Designing a nanobody against a KTSC domain-containing protein

A surface rich in serine, asparagine and glutamine is awkward to bind, because its polar groups are already well served by water and a binder has to replace the hydrogen bonds it displaces. The site on this target, a KTSC domain-containing protein from Pseudomonadota, is largely of that kind: polar loops and a serine-rich helix lie beside strands bearing aromatic side chains.

Target sequence: MDRYKNLSGQSNVVAYELAQGSISVEFASGTYRTYVYDSNRPGPVMVAELQRLAVAGRGLNSYISSVVKSNFSRKY

Starting nanobody sequence: QLQLVESGGGLVQAGGSMRLSCAASRNIAFYDVGWHRQAPGKQRELVAKIFDDGTNYADSVKGRFTISRDNTKNTVYLQMNSLKVEDTAVYYCAAHLAPEPEYYWGQGTQVTVSS

Predicted complex (target, then binder):
């Protein structure tokens, strides 16, 4: 996994892994650490935005919270 | 368990100001925290939400309400200015650790705006 830059300094996101049509996001706290977003859930448009925000290092958690919500494919 | 306690509500004249506080029982730095309100006979609605690097406001309160956070005190504030009778409601603080679905709610504080 790649380290999330966490430019705000306050994000719960610590790492991510890009793949074609998907992204896995690792969180610092919570019952589950890793959430997978793919072309099925939430779909390719939101996956592309998730990938862009992950690389940017800012806004990923807020996009997940406000737009994607619980529409992930897998968690573990 | 995360516990939230709202305070600062009461009676205020239209055009006035009021500040609500939401005190958390532990560190909420990673939590998204929002204020919701419910007027009699209405559905509960999101008023303002604060994230790690941003805020979101309902159109009806933009320019009048400001949400802020003091993580050293585990407290979130809602500054309400230019209050209108329509702002009368019970105001609830809510927090959740996205993307987890569980929300933690306070008991609510009544805000009454008189004309």
């Amino acid at each position: 996994m790649d380290r999330y830059k966490n430019l705000s300094g306050q994000s719960n996101v610590v790492a991510y892994e890009l793949a074609q049509g998907s992204i896995s996001v690792e969180f610092a706290s919570g019952t589950y650490r890793t959430y997978v977003y793919d072309s099925n859930r939430p779909g390719p448009v939101m996956v592309a935005e998730l990938q862009r925000l992950a690389v940017a290092g800012r806004g990923l958690n807020s996009y997940i919270s406000s737009v994607v919500k619980s529409n992930f494919s897998r968690k573990y | 368990q995360l516990q939230l306690v709202e305070s600062g509500g009461g009676l205020v004249q239209a055009g006035g100001s009021m500040r609500l506080s939401c005190a958390a029982s532990r560190n909420i730095a990673f939590y998204d925290v929002g204020w919701h309100r419910q007027a009699p006979g209405k559905q509960r609605e999101l008023v303002a939400k604060i994230f790690d690097d941003g805020t979101n406001y309902a159109d009806s309160v933009k320019g009048r309400f400001t949400i802020s956070r003091d993580n050293t005190k585990n407290t979130v504030y809602l500054q309400m200015n230019s209050l209108k009778v329509e702002d009368t409601a019970v105001y609830y603080c809510a927090a959740h650790l996205a993307p987890e679905p569980e929300y933690y709610w306070g008991q609510g504080t009544q805000v009454t705006v008189s004309s």

All structures here are predicted, and every outcome is computed from the modelled interface rather than measured. Numbering runs sequentially along each chain and follows no antibody scheme.

In the starting model, the binder's CDR1 and CDR2 meet the target's Q10–N12 loop and the helix around S65, while CDR3 reaches target F27 and Y35. Each step makes substitutions in the reference, meaning the best binder so far, which is initially the starting nanobody.

1. F30K/P99M changes CDR1 F30, which lies against target Q10, S11, N12 and A28, and CDR3 P99, which rests on target F27, Y35 and I64. The pair is predicted to weaken binding and is dropped. The variant cannot be placed reliably on the target, so its contacts are unknown. Trading an aromatic face for a charge, or a compact ring for a flexible chain, could each be responsible.

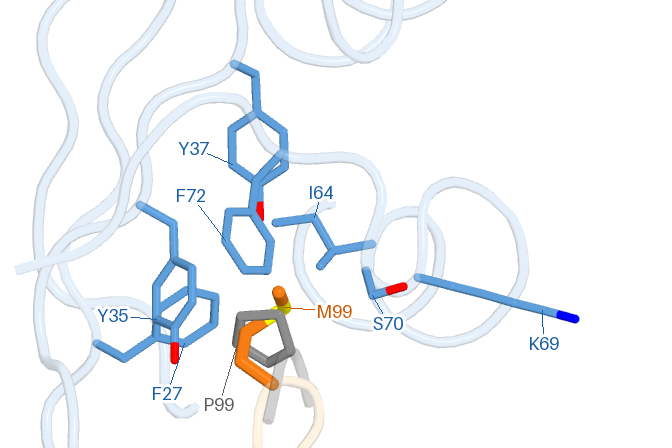
P99M near target F27, Y35 and I64, with the old side chain in gray, the new one in orange and target residues in blue. Throughout, dashed lines are the polar contacts of just the one model drawn; only those that persist from model to model count as bonds in the text.

2. T55P/H96L alters CDR2 T55, which has no consistent target contact, and CDR3 H96, which grazes target S65. The change is predicted to be tolerated but brings no gain, so the reference stands. Binder L96 and D32 now pack against S65, F51 shifts from S65 to target N61, and binder D53 loses its hydrogen bond to the target G59 backbone. These and other small exchanges may cancel out.

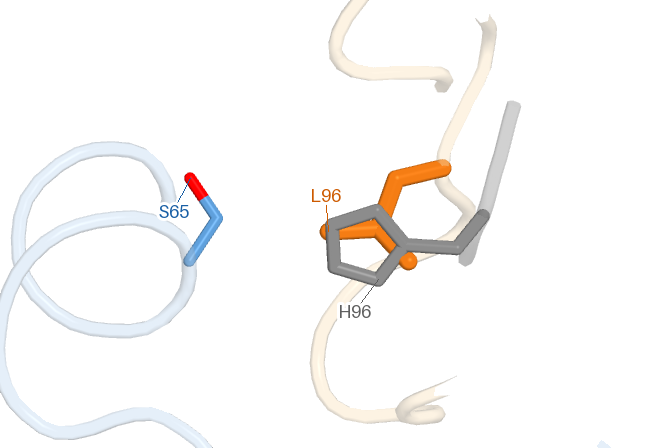
H96L beside target S65.

3. D52S/L97R replaces CDR2 D52, which sits against target Q10 and S11 and hydrogen-bonds to the latter, and CDR3 L97, which touches target S29. The variant underperforms in silico and is set aside. No dependable binding mode emerges. Serine may be too short to stand in for the carboxylate, or arginine may fit poorly where leucine lay.

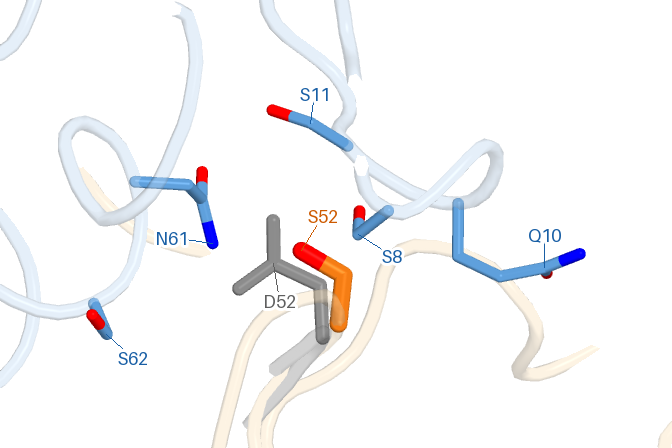
D52S with target S8, Q10, S11 and N61.

4. A98Y/P99F puts aromatic rings at adjacent CDR3 positions, where A98 meets target S65 and P99 meets target F27, Y35 and I64. This is predicted to be damaging, and the reference is unchanged. The modelled complex becomes uncertain. Although the target's aromatic patch might seem to invite more rings, there may be too little room, or the loop may need proline to hold its shape.

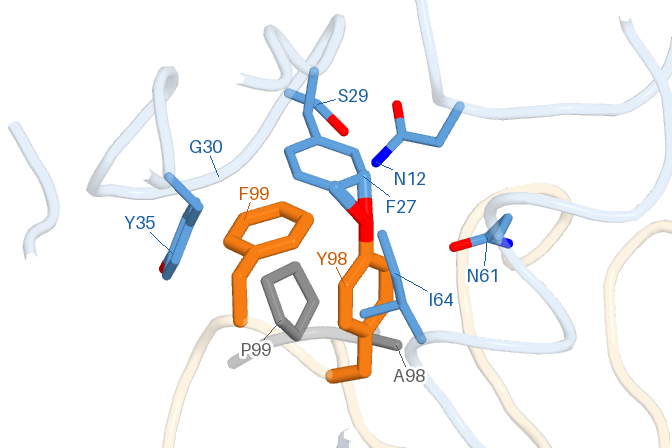
A98Y/P99F among target N12, F27, Y35 and I64.

5. D32S shortens and neutralizes a CDR1 residue that hydrogen-bonds to S65 on the target helix. It is predicted to diminish binding and is not kept. The nanobody no longer has a well-defined placement. This lone substitution shows that position 32 matters in the model, plausibly because serine, though able to form hydrogen bonds, lacks the reach to meet the helix.

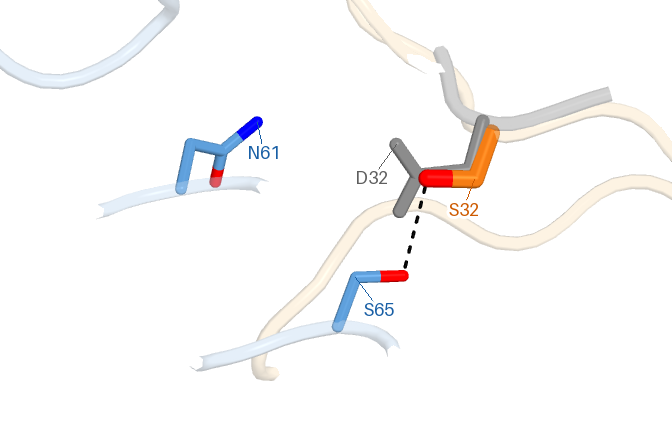
D32S facing target N61 and S65.

6. D32G/D53N removes the side chain that bonds to target S65 and neutralizes CDR2 D53, a hydrogen-bond partner of target S62 and the G59 backbone. The combination is predicted to weaken binding and is discarded. Its contacts cannot be read with confidence. Given step 5, glycine at 32 could account for the loss, leaving the effect of D53N unresolved.

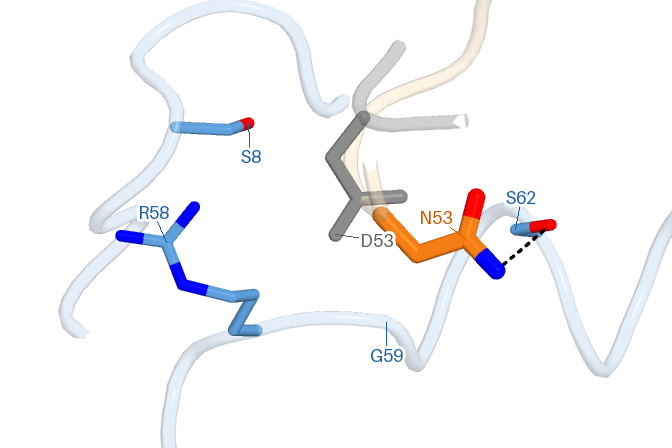
D53N near target R58, G59 and S62.

7. D32G/K49R again strips position 32 of its link to target S65, this time while changing CDR2 K49, which only brushes that serine. The variant underperforms in silico, so the reference holds. No trustworthy arrangement of the chains is found. Arginine at 49 apparently cannot make up for the missing side chain at 32, and may carry a cost of its own.

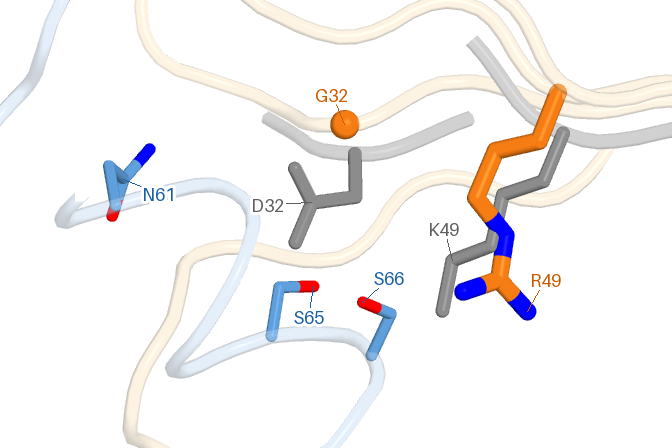
D32G/K49R alongside target N61, S65 and S66.

8. A29Q/P99G lengthens CDR1 A29, in marginal contact with target Q10, and removes the proline ring lying on target F27, Y35 and I64. It is predicted to diminish binding and is not carried forward. The bound geometry is unresolved. Glycine would both give up nonpolar contact and loosen CDR3, making it the likelier cause, although A29Q is not tested separately.

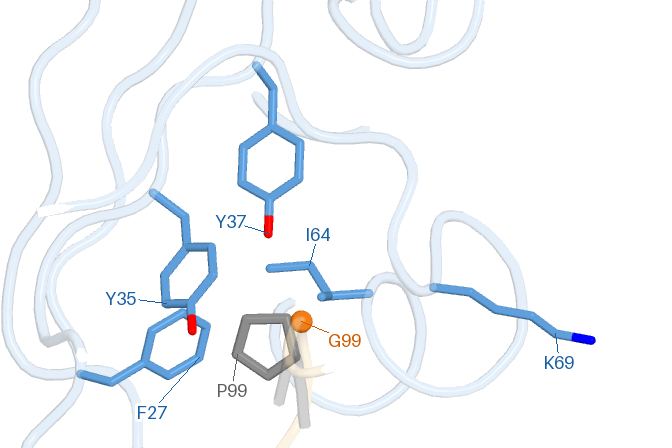
P99G with target F27, Y35, Y37 and I64.

9. F30T/D52L changes residues on the target's Q10–N12 loop: binder F30 covers that stretch and target A28, while binder D52 hydrogen-bonds to target S11. The pair is predicted to be damaging and is dropped. The model offers no reliable interface. Threonine presents less surface than phenylalanine and leucine's side chain cannot accept a hydrogen bond, so either may contribute.

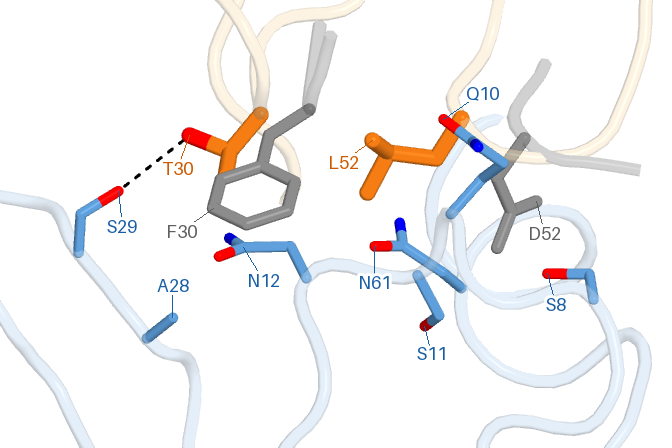
F30T/D52L around target Q10, S11, N12 and A28.

10. A29R/D32N places arginine where A29 skims target Q10 and converts the aspartate bonded to target S65 into an amide. This is predicted to strengthen binding, and the variant becomes the reference. Binder N32 hydrogen-bonds to target N61 as well as S65, whereas R29 finds no stable partner. In CDR3, E100 leaves target T31, packs against and hydrogen-bonds to target Y35, and forms a salt bridge with target K75. Asparagine keeps aspartate's reach and can donate as well as accept hydrogen bonds, which may suit this neutral stretch of helix. Its share of the gain cannot be separated from that of R29.

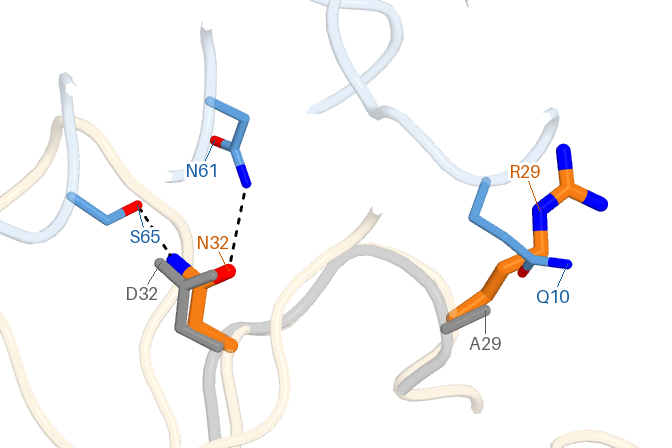
A29R/D32N with target Q10, N61 and S65.

11. D53G deletes the CDR2 carboxylate that hydrogen-bonds to target S62 and the G59 backbone. It is predicted to weaken binding sharply, and D53 stays. The variant has no credible docked position. The aspartate probably anchors CDR2 where the target loop enters the helix, and glycine's flexibility could add to the loss.

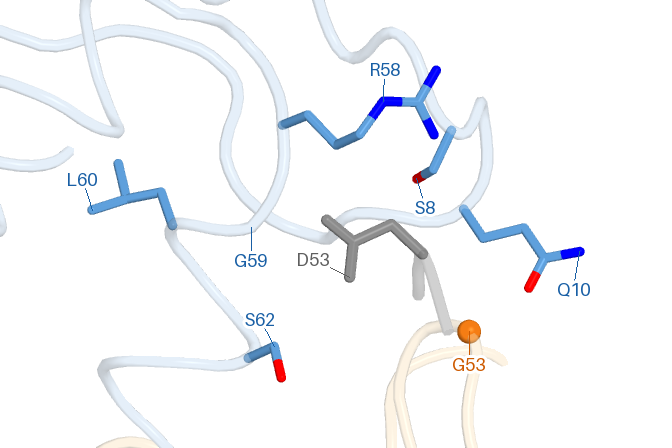
D53G beside target R58, G59, L60 and S62.

12. N32S/D52L replaces the amide bonded to target N61 and S65, along with the aspartate that bonds to target S11 and leans on S11 and N61. The variant underperforms by a wide margin in silico and is rejected. Its contacts are too uncertain to describe. The result echoes steps 5 and 9, suggesting that these positions need both polarity and sufficient reach.

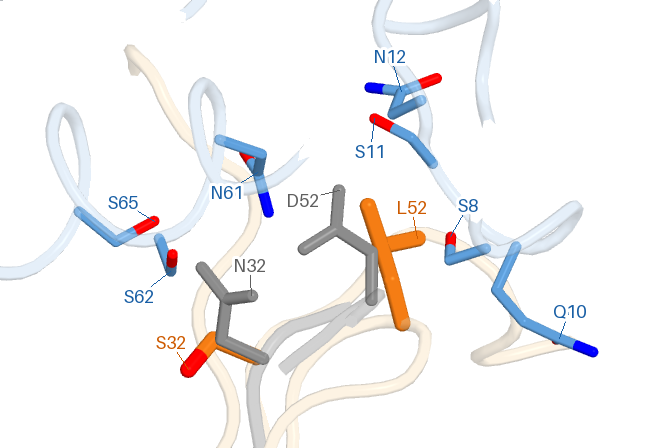
N32S/D52L, laid onto the earlier design's pose, near target S11, N61 and S65.

13. F30Y adds a hydroxyl to the ring that now lies on target S11, N12 and A28. It is predicted to be tolerated, with essentially no change, and the reference keeps F30. Y30 touches the same residues, and binder R29 gains a hydrogen bond to the target G9 backbone. The hydroxyl has no evident partner on the target, which may explain its neutrality.

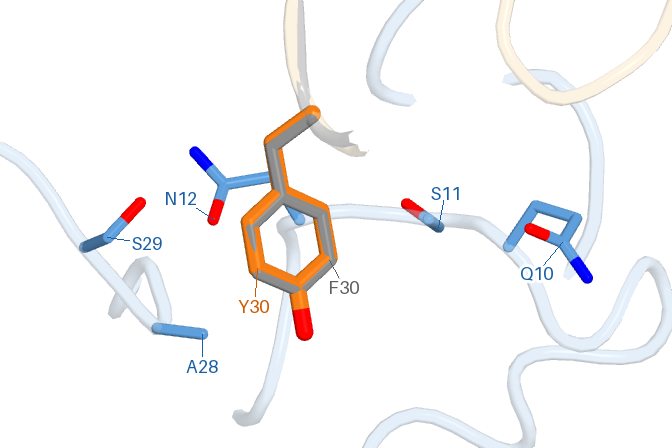
F30Y against target S11, N12 and A28.

14. D52H/A98V exchanges the aspartate at target S11 and N61 for histidine and enlarges the CDR3 alanine touching target S65. This is predicted to be highly damaging, and neither substitution is kept. The chains adopt no convincing arrangement. Histidine may fail to reproduce the carboxylate's bonding, or branched valine may crowd the helix.

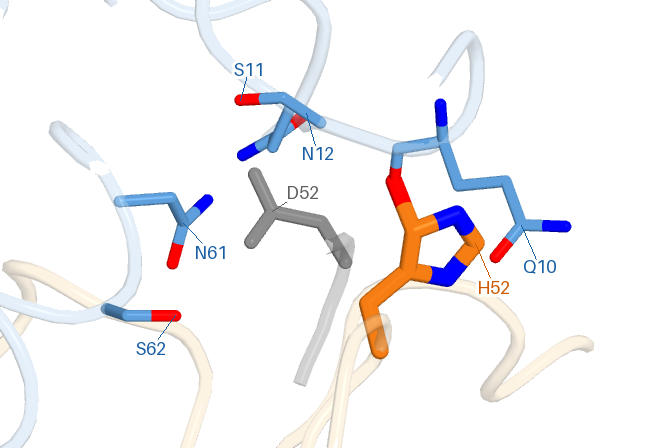
D52H near target Q10, S11 and N61.

15. F30L/H96Q swaps the ring on target S11, N12 and A28 for leucine and changes H96, which has no persistent target contact in this reference. The pair is predicted to boost binding and becomes the new reference. L30 packs only on N12, and Q96 lightly touches target S65. Binder R29 now lies along target Q10 and hydrogen-bonds to the G9 backbone, binder D52 moves its hydrogen bond from target S11 to S8, and binder A98 loses its contact with S65. A smaller but still nonpolar residue at 30 may let CDR1 settle differently against the target loop, though Q96 could also be responsible. The G9 bond alone is an unlikely explanation, since it appears without benefit in step 13.

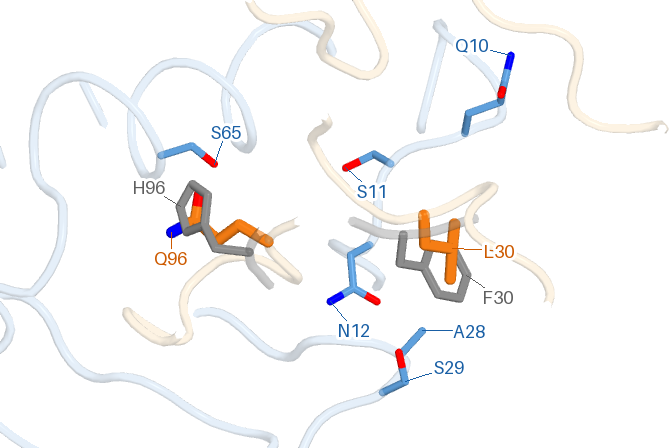
F30L/H96Q with target Q10, S11, N12 and S65.

16. F51Q/L97T introduces polar side chains at CDR2 F51, which rests on target S62 and S65, and at CDR3 L97, next to target S29. It is predicted to diminish binding greatly, so the reference is retained. No well-supported complex results. Even serines offer carbon atoms to pack against, and losing the hydrophobic cover at either position may be costly.

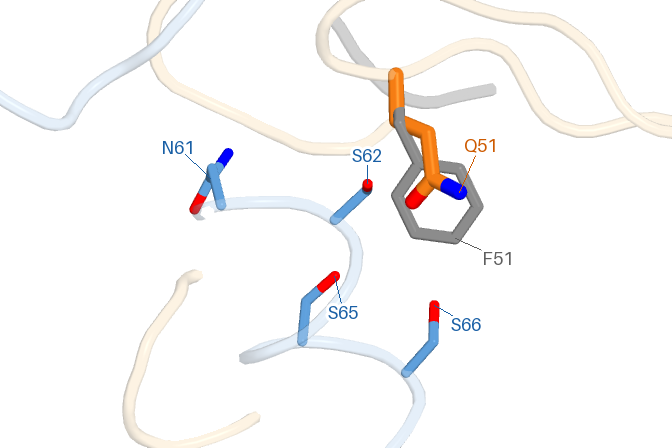
F51Q beside target N61, S62, S65 and S66.

17. Y103P puts proline late in CDR3, replacing a tyrosine that makes no lasting contact with the target. The variant strongly outperforms the reference in silico and takes its place. P103 does not engage the target either. Elsewhere, binder F51 regains target S66 and binder L97 reaches target N12, while binder D53 loses its bond to the target G59 backbone. These modest shifts do not explain so large a gain. Proline may act indirectly, by restricting CDR3 to a shape that fits the site.

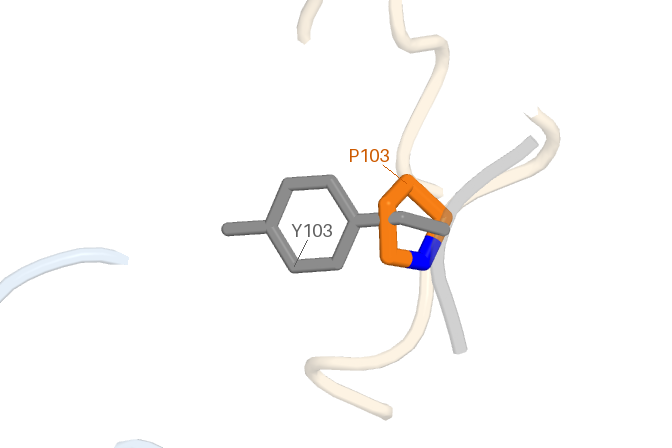
Y103P, with no target residue close enough to be drawn.

The best design overall comes from step 17 and carries A29R/F30L/D32N/H96Q/Y103P. It far outperforms the starting nanobody in silico, and its interface is predicted with confidence.

Final sequence: QLQLVESGGGLVQAGGSMRLSCAASRNIRLYNVGWHRQAPGKQRELVAKIFDDGTNYADSVKGRFTISRDNTKNTVYLQMNSLKVEDTAVYYCAAQLAPEPEPYWGQGTQVTVSS

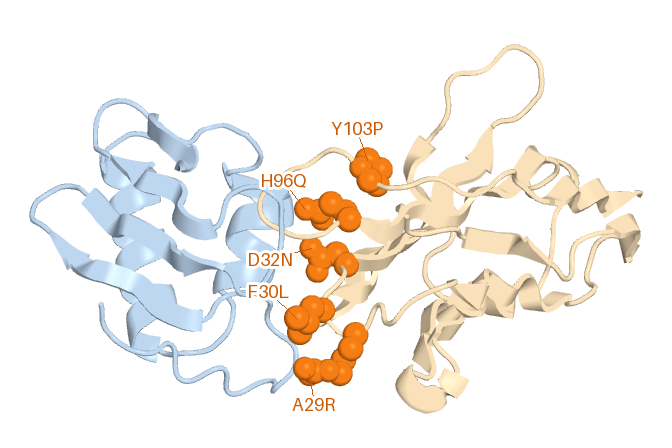
The final complex, with the target in pale blue, the binder in pale orange and side chains that differ from the start as orange spheres.

Against this target, the predictions favor medium-length polar side chains that answer its hydroxyls and amides. In the final model, binder N32 hydrogen-bonds to target N61 and S65, binder D52 to target S8 and N61, and binder D53 to target S62. The binder's R29 and framework N71 bond to the target's G9 backbone and Q10 respectively, while its E100 pairs with target Y35 and K75.

Around these bonds, the models favor nonpolar packing: F51 on the target helix, L97 on target N12 and S29, and compact P99 on target F27 and Y35. Binder position 30 accepts an aromatic ring, with leucine preferred when accompanied by Q96. A98 stays small, its backbone bonding to target N12, and proline is favored at 103 despite lying outside the interface.

The predictions argue most directly against shortening binder position 32 to serine or removing the side chain at 53. They also disfavor replacing D52 or P99, enlarging A98, and putting nonaromatic polar or charged residues at 30, 51 or 97, although those warnings rest on paired substitutions and are less certain for any one position.